The antibody Fv in this design run covers a surface built around one short loop of its target, a DUF3781 domain-containing protein from the Terrabacteria group. The loop presents a proline and a leucine, with a strand on one side and lysine-bearing helices on the other. Every structure and binding outcome here comes from computer prediction, with nothing measured at the bench.

Target: MKKLIENLDKLHTTELGKIRILRNLEIENTDVVGYCKTIIKDPLSTITEKGKNFYISKADITLTVNKHSYTIITAHKKK

Starting Fv: VH: QVQLVQSGAEVRKPGASVKVSCKASGDTFTNYLDSWVRQAPGQGLEWMGGIHSSNGITNYAQAFQGRVTITANESTSTAYMELSSLRSEDTAIYYCARLTENETIYFYWGAGTLVTVSS VL: DIQMTQSPSTLSASIGDRVTITCRASEGIENFLAWYQQKPGKAPKLLIYKTSSLQSGAPSRFSGSGSGTDFTLTISSLQPDDFATYYCQQLGIKPFTFGGGTKLEIK

Backbone model:
């Protein structure tokens, strides 16, 4: 489903979500949502839709985005 | 440097299937997309589909959905494309191409595999 | 699937000419566009990725521009080695479709 890419301008998270994402992805970039957009747009990423969410994977990174609100729910690296 | 070595030319009758292989050698990146692109005689390039190394997820162009199956064997560094229910218009050169990213983007191409479909 | 409309389909030009080839996407693809050169009997060769980034080893006379839906490949001064067919490919939304190609013929 290409709907996520078409709606990236709606991608968002909370202030607590930003802190969690920074920690989980081990990044220092304060534009957390922008960083997640670069992952979603990367030709090497995969996007799948399951239940209420999009799941985005690139390399060891996984993002979970609610497909109705475009809220970044989780972000993490595989160990 | 990565080299993509494809299997040899194939001849098939209409209704049959063909499976083309693409073996990567030289350097092995852990994150790449192996795509299959075909080119009929005198025609342009047509993206058929691809497989992601990271999780094995495939995507197919609408024109090939249901007829193409792309797989990979990471232990042999080989990707495969199988096309079923062949027709004469499937006569083409079939390329494998690898998109990878380390510090920059690299796009490697195989030399192509001619598949001829004729009665 | 996104359609990529490439024009012209054939272009005749002289050595030294400035040549432009255009590619238009049916939907916005931001800057995720690549340009390839293909010579007869050979696989395509990447020239430009992400609209304007010149691939390592590609001649500096090649440049790319555009965004969204409209893209241009420019050869600033045509050389004999540039006789080939050129393709654009969008890498924004799967499936990653190609344009129809532009055959560049040297007068």

Numbering runs sequentially along each chain. Antibody residues carry VH or VL, and all others belong to the target. A script picks the swaps, and each step is compared with the baseline, the best design so far.

## Step 1: VH 99

What does VH L99→H do, where a CDR-H3 leucine rests against the target's P43 and L44? The variant is predicted to bind far worse, and it has no reliable pose. A polar ring is probably a poor partner for these nonpolar side chains.

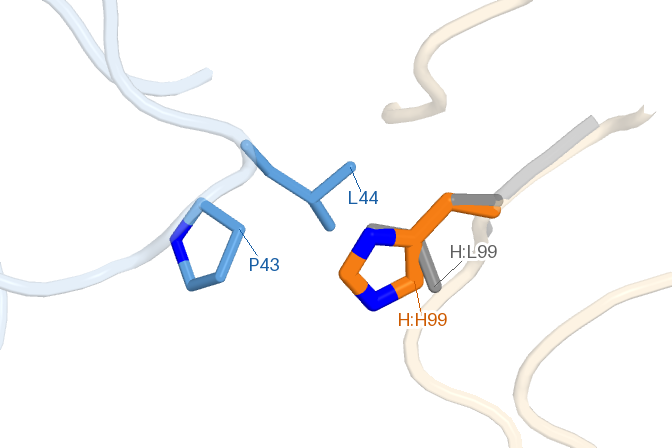
VH L99→H beside P43 and L44, with the old side chain gray, the new one orange and target residues blue. These views use one predicted model apiece and draw its polar contacts as dashes; a bond that most other predictions lack is treated as absent in the text.

## Step 2: CDR-L1 and CDR-L3

How does VL E30→M + F32→D + P95→E + F96→W fare? VL E30 forms a salt bridge with K41, VL F32 lies against that lysine, VL F96 meets P43, and VL P95 has no lasting contact.

The set badly underperforms in silico, and its placement is uncertain. Disrupting the grip on K41 may contribute, but no single swap can be blamed.

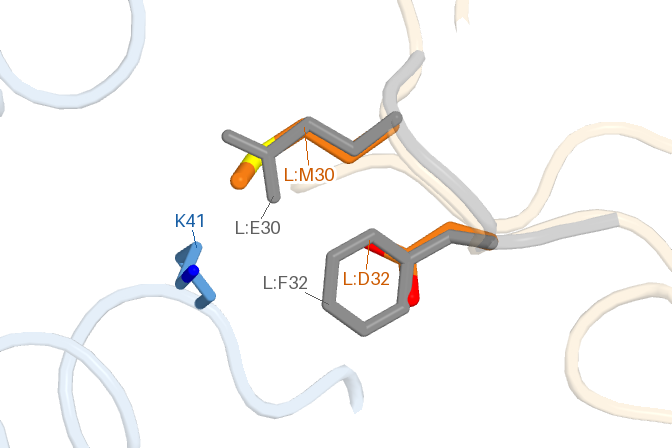
VL E30→M + F32→D near K41, with the variant laid onto the earlier pose.

## Step 3: VL 30

What if VL E30→D shortens the acid paired with K41? This swap is expected to enhance affinity and enters the baseline. The salt bridge remains, so the contacts alone don't explain the gain. Perhaps the shorter chain gives up less flexibility on binding.

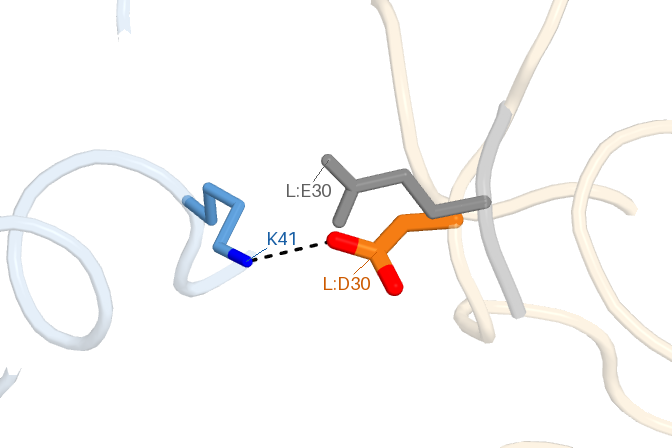
VL E30→D next to K41.

## Step 4: VL 94

VL K94, in CDR-L3, hydrogen-bonds to the backbone of S45, so what follows from VL K94→R? Predicted binding is severely impaired. Arginine bonds to the backbone of both P43 and S45, but neighboring VL I93 loses touch with K2. The bulkier tip may displace CDR-L3, at a cost that extra hydrogen bonding cannot repay.

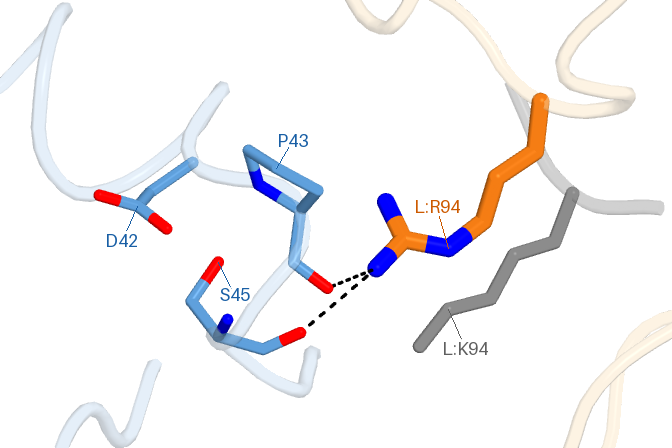
VL K94→R with D42, P43 and S45.

## Step 5: VH 103

Does VH E103→P matter, at a CDR-H3 position with no steady target contact? The variant outperforms the baseline in silico and replaces it.

Proline makes no steady contact either, but VH E101 now leans on L44, and VH T104 on P43 and L44. The ring may hold CDR-H3 in a useful shape, and removing an acid near the target's D42 could also help.

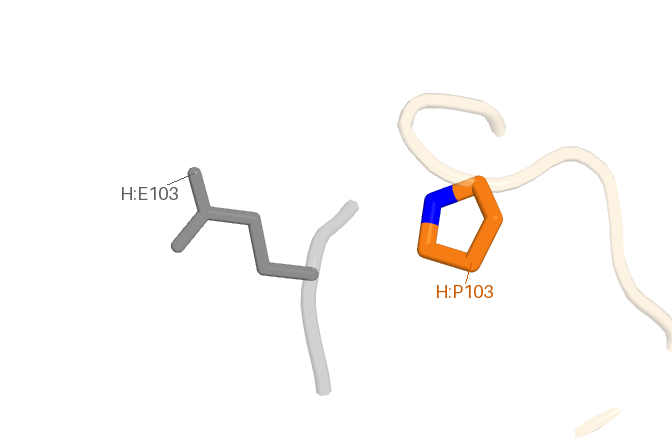
VH E103→P, with the old binder laid onto the new pose and no target residue close enough to draw.

## Step 6: VH 54

What comes of VH S54→T, where a CDR-H2 serine has no regular partner on the target? Predicted binding is about the same, and serine stays. Threonine finds no partner either, so its extra methyl group seems to matter little.

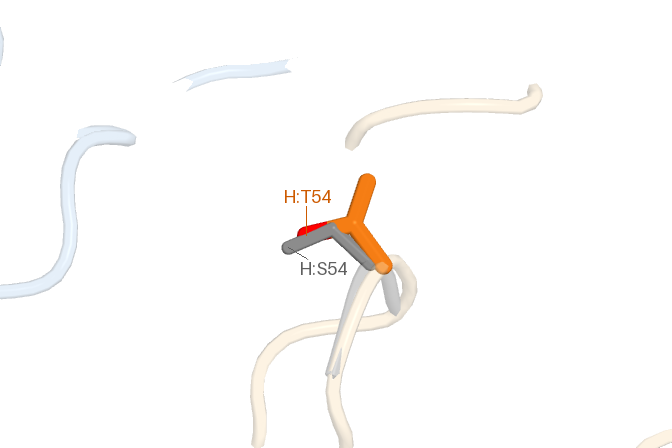
VH S54→T, with no target residue near enough to show.

## Step 7: VH 52

How does the complex respond to VH H52→D, which replaces a CDR-H2 ring lying against L44 and T46? The swap is predicted to destabilize it greatly, leaving no dependable pose. Aspartate probably covers less of this surface while putting a charge against leucine.

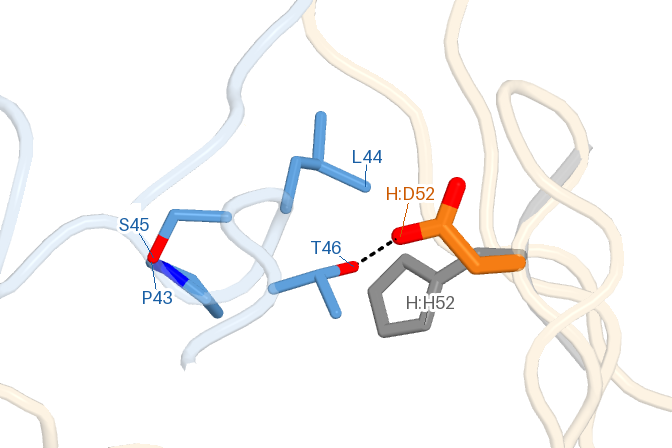
VH H52→D alongside P43, L44, S45 and T46.

## Step 8: VL 30

What happens when VL D30→S puts a hydroxyl in place of the acid bridging to K41? Affinity is expected to fall sharply.

Serine only grazes K41. Across the interface, VH E101 and VH T104 lose their packing on the target loop, and VH E101 sits near the like-charged D42. The salt bridge may help seat the whole Fv.

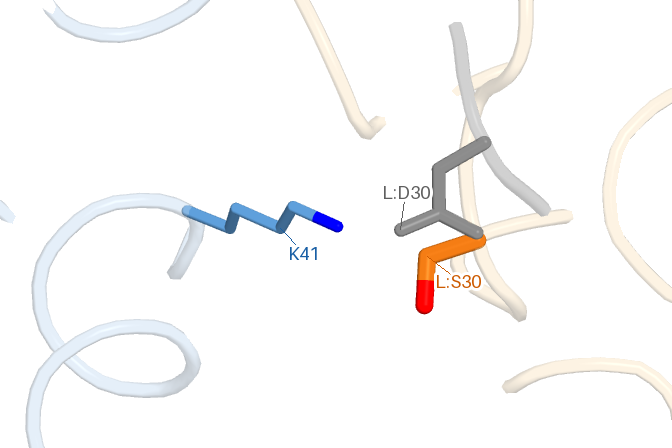
VL D30→S beside K41.

## Step 9: VH 33, 59, 104 and VL 92

What is the effect of VH L33→M + N59→Y + T104→S + VL G92→Y? VH T104 rests on P43 and L44, while VH L33, VH N59 and VL G92 merely brush L44, M1 and I5, respectively.

The combination is predicted to bind better, and all four swaps carry forward. VH Y59 covers M1 and T46 and hydrogen-bonds to the backbone of I47, while VL Y92 lies against I5 and K41. VH S104 keeps the old packing and adds a hydrogen bond to D42, and VH M33 stays marginal. Elsewhere, VL K94 gains a bond to the P43 backbone, and VH E101 loses a salt bridge with K58.

Broader coverage plausibly helps, though the credit belongs to the group.

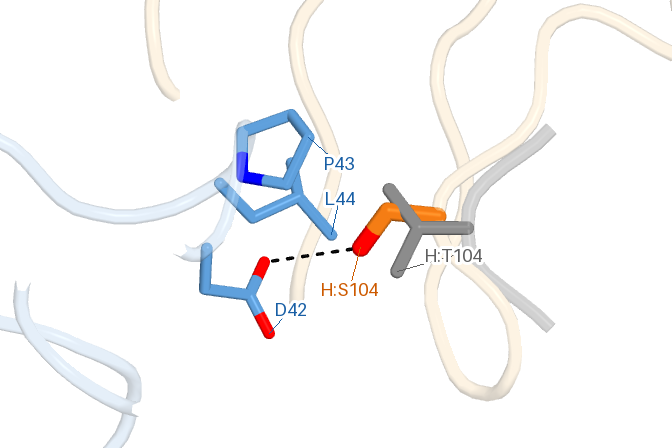
VH T104→S with D42, P43 and L44.

## Step 10: VH 59, 101 and VL 32, 91

Where does VH Y59→H + E101→Q + VL F32→Q + L91→V lead? VH Y59 spans M1, T46 and I47, and VH E101 touches L44. VL F32 and VL L91 both meet P43, with the phenylalanine also on K41.

Predicted binding is much worse. VH Q101 hydrogen-bonds to K58 and VL Q32 to the K41 backbone, but VH H59 has no steady contact and VL V91 scarcely reaches P43. The lost packing likely outweighs the new polar contacts.

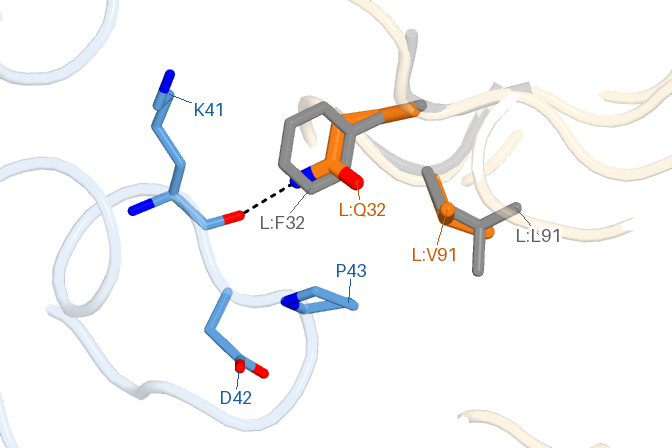
VL F32→Q + L91→V around K41, D42 and P43.

## Step 11: VH 32

Does VH Y32→S change things, given that this CDR-H1 tyrosine only skims L44? The variant roughly ties the baseline in silico and is not kept. Serine skims L44 too, suggesting that the ring adds little at the interface.

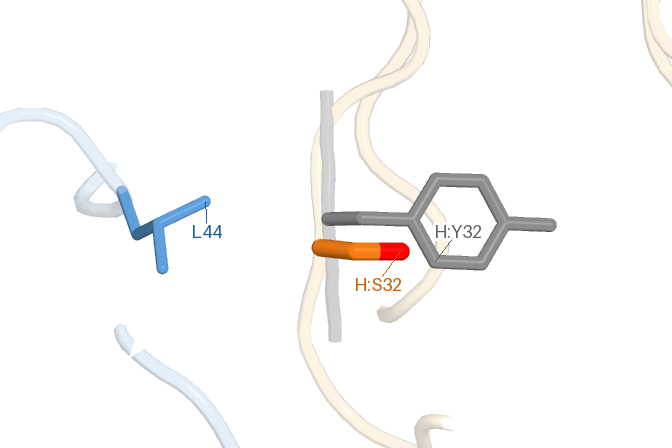
VH Y32→S near L44.

## Step 12: VH 100

And VH T100→I, at a CDR-H3 residue in faint contact with L44? Expected affinity hardly moves, so threonine remains. Isoleucine's contact is just as faint, and added hydrophobicity probably pays only when it gets buried.

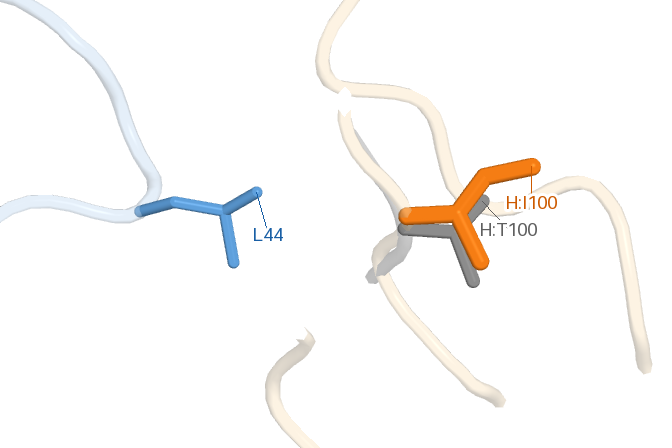
VH T100→I near L44.

## Step 13: CDR-L3

What does VL L91→A + Y92→T + K94→D + F96→K do? VL L91 and VL F96 sit against P43, VL Y92 against I5 and K41, and VL K94 bonds to the backbone of P43 and S45.

Together they are predicted to impair binding greatly. VL A91 and VL T92 keep their partners, VL K96 bonds to the P43 backbone, and VH E101 regains its bridge to K58. However, VL D94 hardly meets S45, and VH S104 leaves L44. Thinner packing and lost backbone bonds may share the blame.

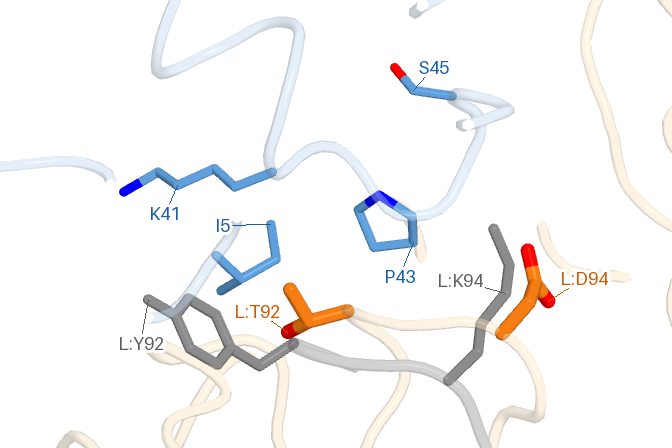
VL Y92→T + K94→D with I5, K41, P43 and S45.

## Step 14: the VH loops

How about VH M33→L + Y59→N + E101→R + S104→K? VH M33 brushes L44, VH Y59 engages M1, T46 and I47, VH E101 rests on L44, and VH S104 contacts D42, P43 and L44.

This set falls far below the baseline in silico. VH R101 forms a salt bridge with D42, but VH K104 has no steady contact, and VH L33 and VH N59 make only glancing ones. VL E27 also loses its salt bridge with K2, and VL L91 and VL K94 let go of P43. The new charge pair apparently cannot offset such widespread losses.

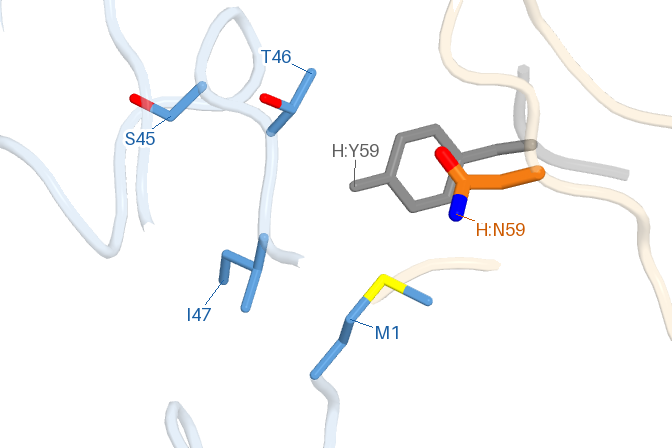
VH Y59→N beside M1, S45, T46 and I47.

## Step 15: VH 104 and VL 27, 92, 94

What results from VH S104→V + VL E27→S + Y92→M + K94→L? VH S104 and VL K94 hydrogen-bond to the target loop, VL E27 pairs with K2 while sitting near the like-charged E6, and VL Y92 covers I5 and K41.

The swaps are expected to reduce affinity drastically, and no trustworthy pose emerges. Removing several polar anchors at once is a plausible cause, though their shares are unknown.

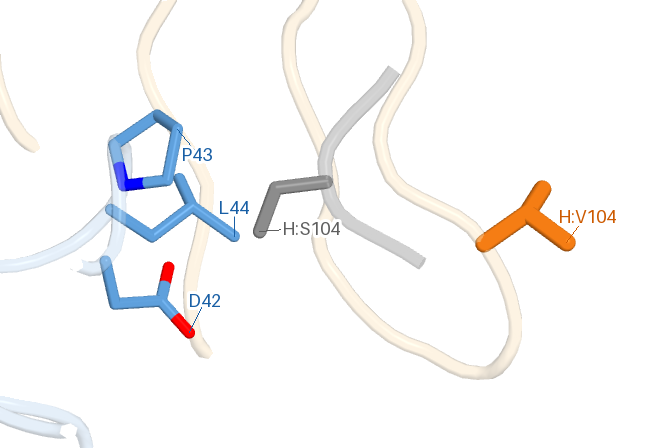
VH S104→V by D42, P43 and L44, with the variant laid onto the earlier pose.

## Step 16: VH 101

VH E101 lies against L44, so how does VH E101→L play out? It is predicted to destabilize the complex substantially. Leucine still meets L44, but VH S104 loses its hold on D42, P43 and L44. Glutamate may support the shape of CDR-H3, which would also fit the poor showing of the sets containing glutamine or arginine here.

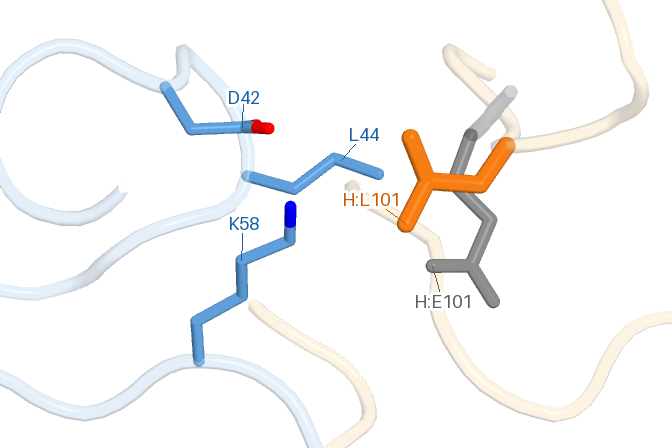
VH E101→L with D42, L44 and K58.

## Step 17: VH 99

What does VH L99→M make of leucine's seat on P43 and L44? Predicted binding is essentially level, and leucine stays. Methionine keeps both partners, although VH E101 slips off L44 and VL L91 off P43. Taken with the histidine result, this suggests the site needs a nonpolar side chain but allows some variation in shape.

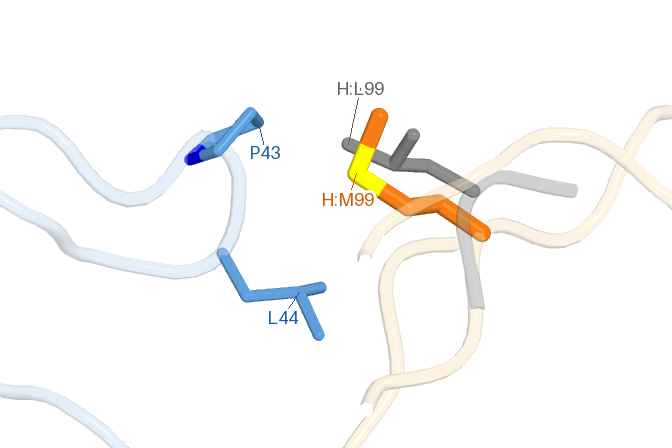
VH L99→M against P43 and L44.

## What the target wants

The best design comes from step 9 and carries VH L33→M + N59→Y + E103→P + T104→S + VL E30→D + G92→Y. It is predicted to bind far better than the starting Fv, with a confidently modelled interface.

Final Fv: VH: QVQLVQSGAEVRKPGASVKVSCKASGDTFTNYMDSWVRQAPGQGLEWMGGIHSSNGITYYAQAFQGRVTITANESTSTAYMELSSLRSEDTAIYYCARLTENPSIYFYWGAGTLVTVSS VL: DIQMTQSPSTLSASIGDRVTITCRASEGIDNFLAWYQQKPGKAPKLLIYKTSSLQSGAPSRFSGSGSGTDFTLTISSLQPDDFATYYCQQLYIKPFTFGGGTKLEIK

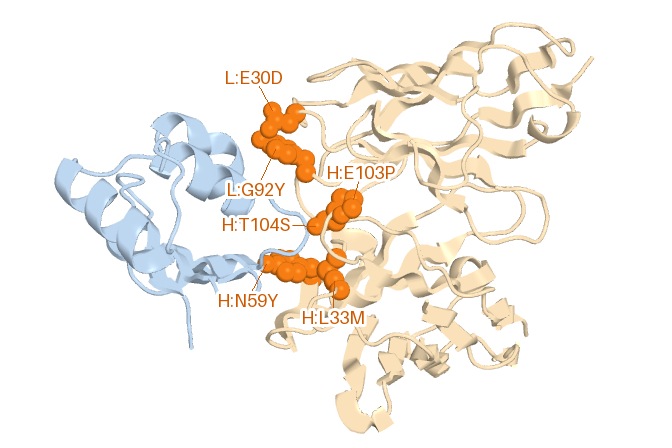
The whole final complex, with the target pale blue, the binder pale orange and side chains that differ from the start as orange spheres.

The predictions favor enclosing P43 and L44 with leucine or methionine at VH 99, histidine at VH 52, and nonpolar side chains at VL 32, 91 and 96. Around that core, they favor an acid at VL 30 for K41, preferably aspartate, and lysine at VL 94 for the loop backbone. CDR-H3 does best with glutamate at VH 101 and proline at VH 103. Tyrosines at VH 59 and VL 92 extend the interface, and serine at VH 104 reaches D42, though these are supported only as a group.

VH 32, 54 and 100 are indifferent to the swaps tried. The changes to avoid, in these predictions, are histidine at VH 99, aspartate at VH 52, loss of the VL 30 charge, and swaps that look reasonable locally but loosen a neighbor's contacts, such as arginine at VL 94 or leucine at VH 101.